Researcher: The target is a YCII-related domain-containing protein: MSRKIKLIWDFRGPASAKTAEHHEIHLKEYIAIEKLPLNITGFSILNDMHATAFMVVTDENMIQVRDALKPHRGEVYEG

The starting binder is an antibody Fv: VH: QVQLQESGAGLVKPSETLSLTCGVAGGSISNYAWSWIRQPPGKGLEWIGEIWYTGITSYNPSLKSRVTISVDTSKSQFSLKLSSVTAADTAVYYCARDRGYELWTFNFAYWGQGTLVTVSS VL: DIQMTQSPSILSASVGDRVTITCRASQSIGTRLAWYQQKPGKAPTLVIYDASSLQSGVPSRFSGTESGTEFTLTISSLQPDDFATYYCQQSKGYTATFGQGTKLEIK

Predicted complex (target, then binder):
Amino acid sequence: MSRKIKLIWDFRGPASAKTAEHHEIHLKEYIAIEKLPLNITGFSILNDMHATAFMVVTDENMIQVRDALKPHRGEVYEG
Amino acid sequence: QVQLQESGAGLVKPSETLSLTCGVAGGSISNYAWSWIRQPPGKGLEWIGEIWYTGITSYNPSLKSRVTISVDTSKSQFSLKLSSVTAADTAVYYCARDRGYELWTFNFAYWGQGTLVTVSS
Amino acid sequence: DIQMTQSPSILSASVGDRVTITCRASQSIGTRLAWYQQKPGKAPTLVIYDASSLQSGVPSRFSGTESGTEFTLTISSLQPDDFATYYCQQSKGYTATFGQGTKLEIK
């Protein structure tokens, strides 16, 4: 079974929440344009100076998406 | 608590392949990224590369052409092969794990005790 | 490629001193910076991750701060156990790079 990977972007500073939200919009656009098999994205506000955005990819797409979009970190997605 | 232990030959001849294994005890090898880091005597630290338990690798660009890292989850081990060694590859070799389960964060919280490998004829 | 430059290379200090060690990145790395302590004959130990977060079990006299591309490790009141070599390490991207080290010696 294809493993799912959560690719994560970190944003810091006073604009972090707005930047993370905007980045998720770009992630959704990328999924649609590239016709990726999973449409799972989100963002989270951790505090007023730190937020994240994420998208989920399959093993087969991970390196291509990583090199194109340059996420800061990754982890196994269990959802 | 996870424990890491390096093993392998302490002496390697020039032009041959250095081969080390890191055994992982007291914790799971799965869901983590594992690294090799080296330190020539009297010098600083150099990250060699990492492998995620799935086999995904990242290598130091300066060593990439000579390095292979592999993982055997059934044996709770990961390994390093460094080909075409010279005296410049003499170093203490450490295996290490990230503090969390994430990839590409490189916060090495768990280290083996290190093993000296000498490249000498 | 991101270069990490530590200063000073050697720092002499006395027990009780406040000491600072700096590390400069050749380009922006955000908060992707860790600090390690290493004693002779031992593996490094993680002190600070994410520029300012204290690793579990590390005494609170250690702290990290950042301003732009400059990162500082501070020990507020030096203890005998703190004489060691300290390394910074950047973690931006998919590789890691250590600084050249700072040796903290007894004065």

Where do they meet?

Modeller: Mainly along the target strand from His72 to Val76, plus nearby residues including helical Met62 and Arg66. VH contributes CDR-H2 and CDR-H3, and VL contributes CDR-L1 and CDR-L3. Numbering is sequential along each chain. All structures and outcomes here are computed, with no experimental confirmation. Each variant is compared with the template, the best design so far.

Researcher: How does VL Tyr94→Ile change binding?

Modeller: It sharply erodes predicted binding. This CDR-L3 tyrosine rests against target Arg66 and hydrogen-bonds to the backbone of target Pro71. Isoleucine's side chain cannot make that bond, which may contribute, but the variant has no reliable pose to inspect.

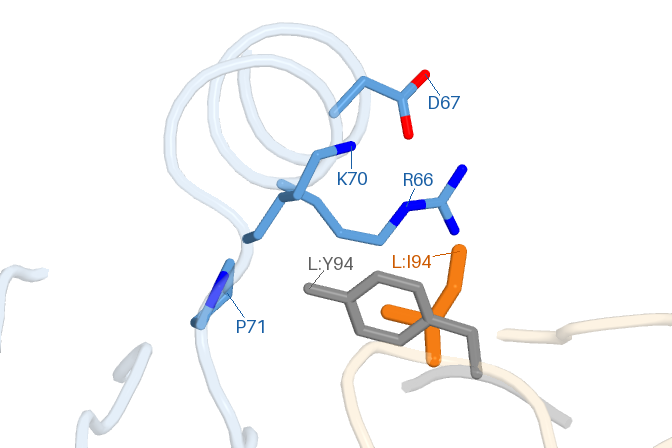
VL Tyr94→Ile, with the old side chain gray, the new one orange, and target residues including Arg66 and Pro71 blue. These views use one predicted model apiece and draw its polar contacts as dashes; the discussion ignores those that don't recur across predictions.

Researcher: Any binding penalty from VH Trp104→Tyr?

Modeller: Yes, a large predicted one. This CDR-H3 tryptophan touches target Leu7, Met62, Arg66, Arg73 and Gly74, spanning helix and strands. With tyrosine, the antibody cannot be placed confidently. A single ring may cover too little of that surface.

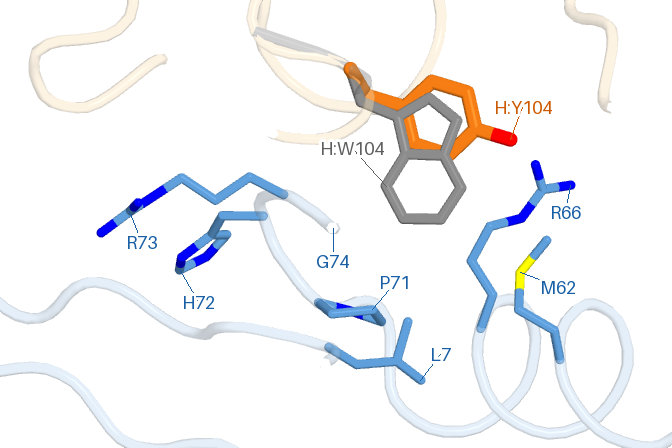
VH Trp104→Tyr overlaid on the template's pose, near target Leu7, Met62 and Arg66.

Researcher: What happens if we go with VH Leu103→Met?

Modeller: Predicted binding improves, and this becomes the template. Both residues lie against target Gly74 and tie CDR-H3 to it through a hydrogen bond between backbones. Neighbouring VH Glu102 gains packing against target Glu75, so the flexible, unbranched methionine may let the loop settle better.

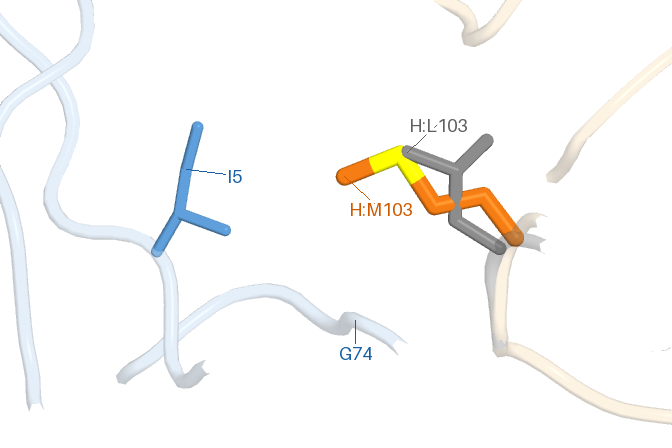
VH Leu103→Met beside target Ile5 and Gly74.

Researcher: How does VH Trp104→Phe affect binding?

Modeller: Modelled binding falls steeply. Tryptophan's reach from helix to strands gives way to an uncertain pose. Phenylalanine is aromatic and hydrophobic, so those properties alone seem insufficient.

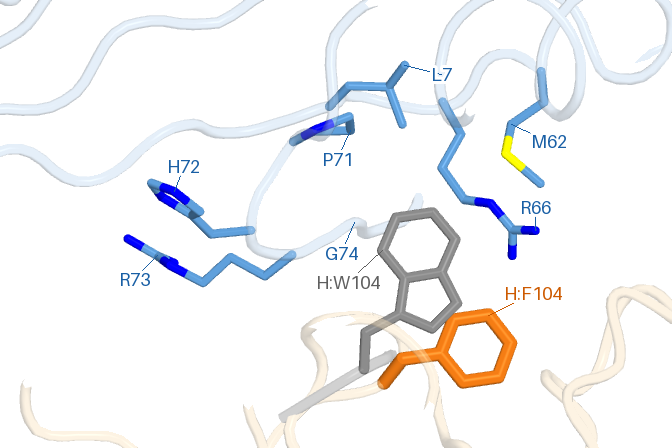
VH Trp104→Phe overlaid on the template's pose, near target Leu7, Met62 and Arg73.

Researcher: Is there a penalty for VH Tyr101→Gly?

Modeller: None; it's a predicted bonus, and the change joins the template. Tyrosine by now only grazes target Glu75, and glycine only grazes target Gly74 and Glu75. These contacts don't explain the gain, though removing the ring may give CDR-H3 room to adjust.

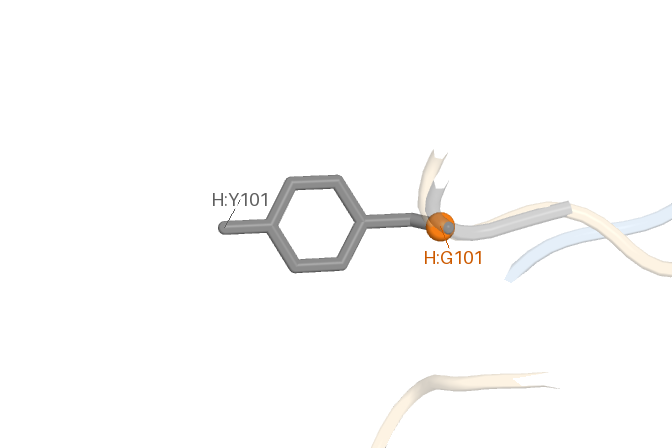
VH Tyr101→Gly, with no target residue close enough to draw.

Researcher: What happens with VH Trp104→His?

Modeller: Predicted binding gets much weaker, and no dependable pose emerges. Histidine offers a ring NH, as tryptophan does, but is smaller and more polar, probably a poor substitute against target Leu7 and Met62.

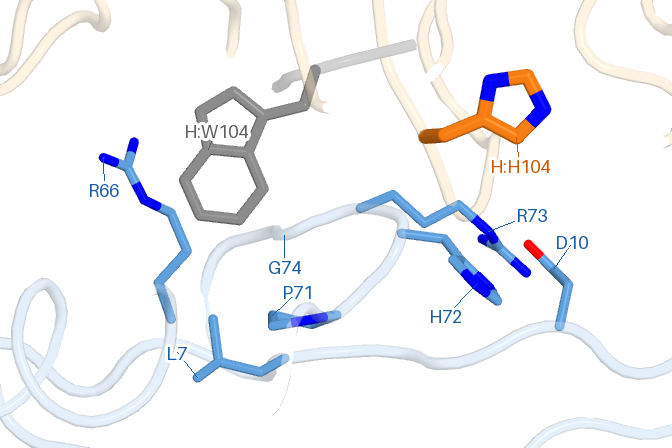
VH Trp104→His overlaid on the template's pose, near target Leu7, Arg66 and Arg73.

Researcher: Briefly, what does VL Gly93→Asn do?

Modeller: It leaves predicted binding about as it is, so glycine stays. Neither residue makes a consistent target contact from this CDR-L3 position.

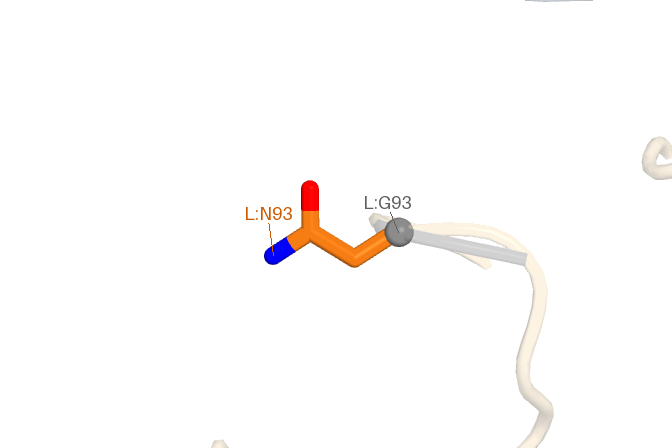
VL Gly93→Asn, with no target residue near enough to show.

Researcher: Any cost to VL Tyr94→Trp?

Modeller: Yes, a predicted penalty. Tryptophan keeps the packing against target Arg66 and the bond to target Pro71, and also reaches target Lys70. The contacts don't account for the loss; perhaps the bulkier ring fits less comfortably.

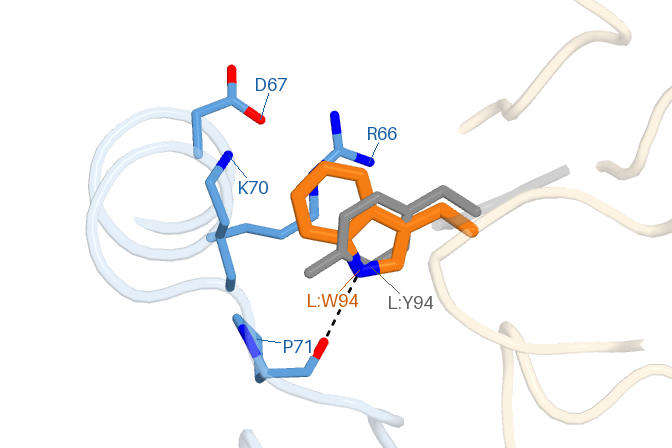
VL Tyr94→Trp beside target Arg66, Lys70 and Pro71.

Researcher: What if we go with VH Met103→Tyr?

Modeller: Binding is expected to weaken, so methionine stays. Tyrosine preserves the contacts with target Gly74 and adds target Glu75 and Val76, while VH Trp52 picks up target Ile5. Touching more residues doesn't help here, possibly because a rigid ring suits this strand less than a pliable chain.

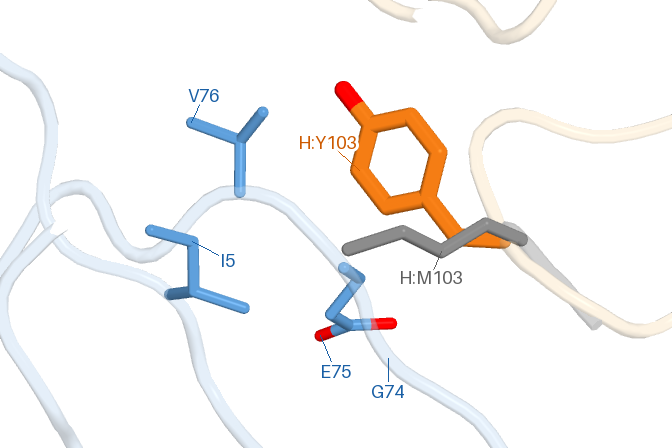
VH Met103→Tyr beside target Ile5, Gly74, Glu75 and Val76.

Researcher: How does VL Asp50→Met alter binding?

Modeller: Predicted binding hardly moves, and aspartate stays. In this template the CDR-L2 aspartate has no persistent target contact, and methionine merely brushes target Arg12, apparently too lightly to matter.

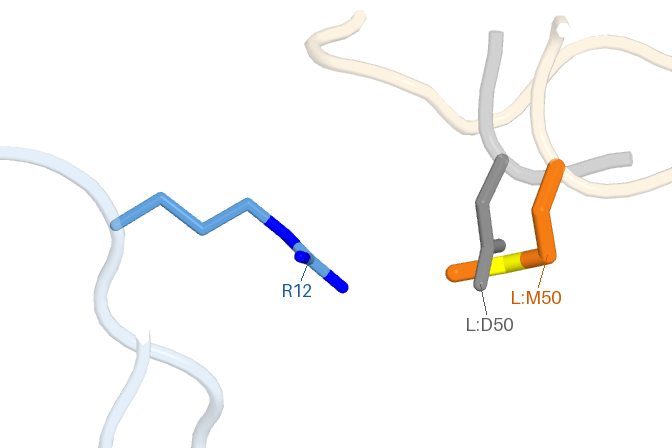
VL Asp50→Met beside target Arg12.

Researcher: Any penalty from VH Glu102→Ser?

Modeller: None predicted, and no bonus either, so the template stands. This CDR-H3 glutamate lies against target Arg73 and Glu75, forming a salt bridge with the first while facing a like charge on the second. Serine hydrogen-bonds to both and still packs against Arg73, so lost attraction and relieved repulsion may cancel. Elsewhere, VH Thr54 gains contacts with target Arg3 and Val76, and VH Met103 with target Glu75, while VH Ile56 loses target Met62.

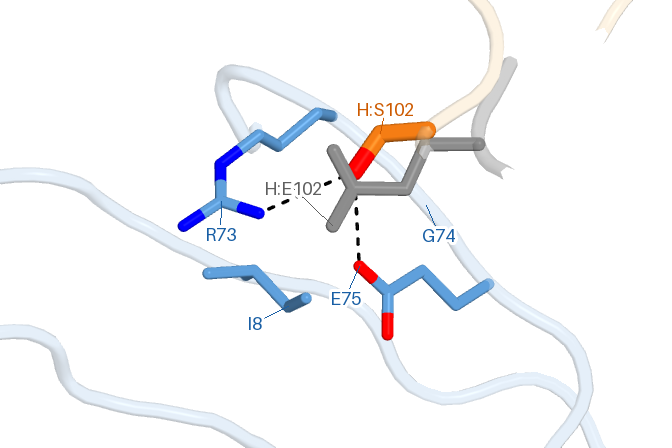
VH Glu102→Ser beside target Arg73 and Glu75.

Researcher: What happens to binding with VH Glu102→Asn?

Modeller: It's roughly unchanged in the prediction, and glutamate stays. Asparagine also trades the salt bridge for hydrogen bonds to target Arg73 and Glu75. A neutral side chain that both donates and accepts seems to suit this oppositely charged pair.

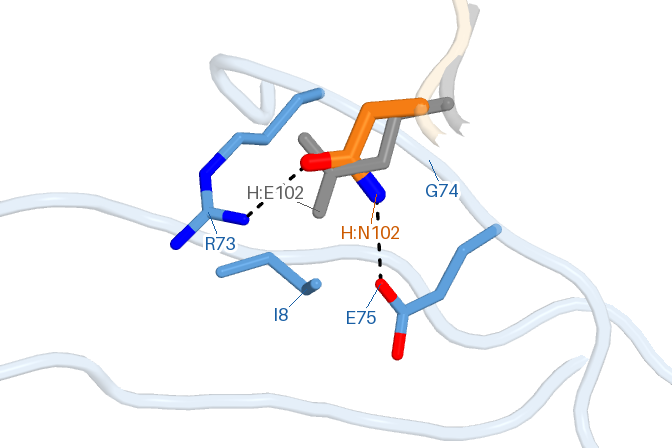
VH Glu102→Asn beside target Arg73 and Glu75.

Researcher: What does VH Glu102→Thr do to binding?

Modeller: It erodes modelled binding. Threonine touches target Arg73 and Glu75 with neither the salt bridge nor the replacement hydrogen bonds. Its branching may orient the hydroxyl poorly. CDR-H2 contacts shift too: VH Thr54 and Ile56 gain contacts with target Arg3, while VH Trp52 loses target Glu75 and VH Ile56 loses target Met62.

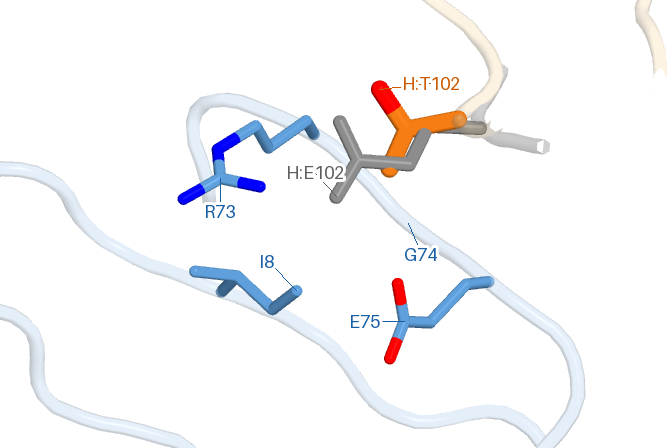
VH Glu102→Thr beside target Arg73 and Glu75.

Researcher: Does VH Gly100→Asp carry a penalty?

Modeller: No, it brings a predicted gain and enters the template. Neither residue steadily touches the target from this CDR-H3 position, but in CDR-H2, VH Thr54 gains a hydrogen bond to target Asp59, and VH Ile56 now rests against that same residue. The benefit looks indirect, perhaps through loop shape or the antibody's angle of approach.

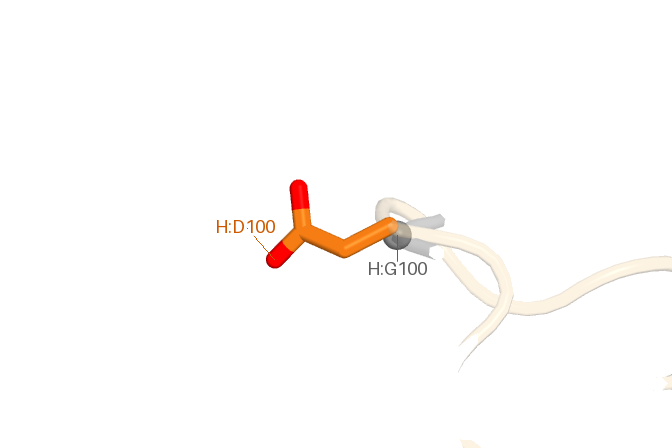
VH Gly100→Asp, with no target residue within drawing range.

Researcher: What if we choose VL Tyr94→Gln?

Modeller: Computed binding gets weaker. Tyrosine in this template touches target Lys70 as well as Arg66. Glutamine keeps Arg66 and the bond to target Pro71 but loses Lys70. VH Glu102 and Thr105 also lose packing against target Arg73, and VH Thr54 loses its bond to target Asp59. New contacts from VH Thr57 to target Arg66 and VH Trp104 to target Pro71 apparently don't compensate.

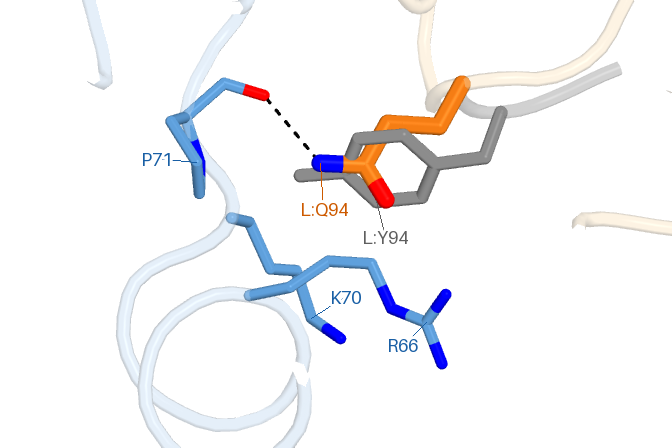
VL Tyr94→Gln beside target Arg66, Lys70 and Pro71.

Researcher: How does VH Ile56→Val change binding?

Modeller: It leaves expected binding much the same, so isoleucine stays. The shorter CDR-H2 side chain keeps target Met62 and swaps target Asp59 for Ile63, while VH Met103 also reaches Met62. Either branched hydrophobic residue seems adequate against this helix.

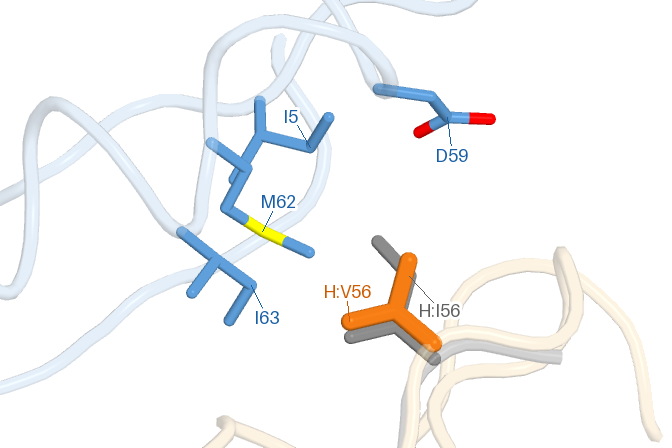
VH Ile56→Val beside target Asp59, Met62 and Ile63.

Researcher: Any binding penalty from VL Tyr94→Arg?

Modeller: Yes, a severe one is predicted, with no trustworthy pose. Arginine would put a positive charge where tyrosine lies against target Arg66 and Lys70. Repulsion is plausible, although the losses with neutral replacements suggest that shape matters too.

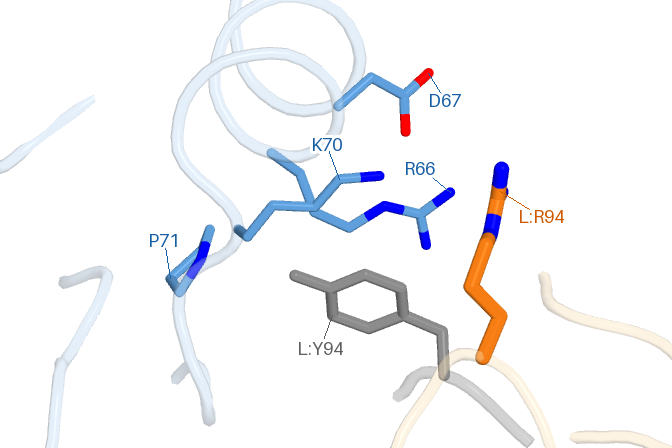
VL Tyr94→Arg overlaid on the template's pose, near target Arg66, Lys70 and Pro71.

Researcher: Which design comes out best overall?

Modeller: The one combining VH Gly100→Asp, Tyr101→Gly and Leu103→Met, all in CDR-H3. It has a confidently modelled interface and far better predicted binding than the start: VH: QVQLQESGAGLVKPSETLSLTCGVAGGSISNYAWSWIRQPPGKGLEWIGEIWYTGITSYNPSLKSRVTISVDTSKSQFSLKLSSVTAADTAVYYCARDRDGEMWTFNFAYWGQGTLVTVSS VL: DIQMTQSPSILSASVGDRVTITCRASQSIGTRLAWYQQKPGKAPTLVIYDASSLQSGVPSRFSGTESGTEFTLTISSLQPDDFATYYCQQSKGYTATFGQGTKLEIK

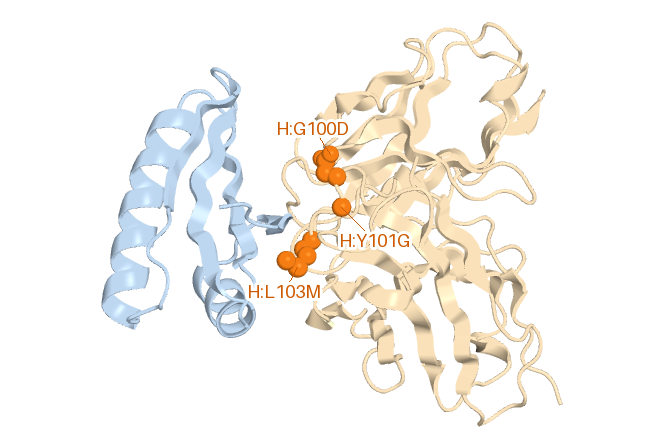
The final complex, with the target pale blue, the binder pale orange, and the changes at VH 100, 101 and 103 as orange spheres.

Researcher: What does this target want from a binder?

Modeller: The predictions favor two particular aromatic residues. VH Trp104 spreads across target Leu7, Met62, Arg66, Arg73 and Gly74, and VL Tyr94 lies against target Arg66 and Lys70 while bonding to the Pro71 backbone.

Along the strand, they favor flexible methionine at VH 103, its backbone bonded to target Gly74. At VH 102, glutamate, serine or asparagine can supply a polar interaction with target Arg73. Isoleucine or valine serves at VH 56 against target Met62. VH Asp100 and Gly101 are preferred despite little direct contact.

They argue against smaller rings at VH 104, tyrosine at VH 103, threonine at VH 102, and replacing VL Tyr94, especially with isoleucine or arginine.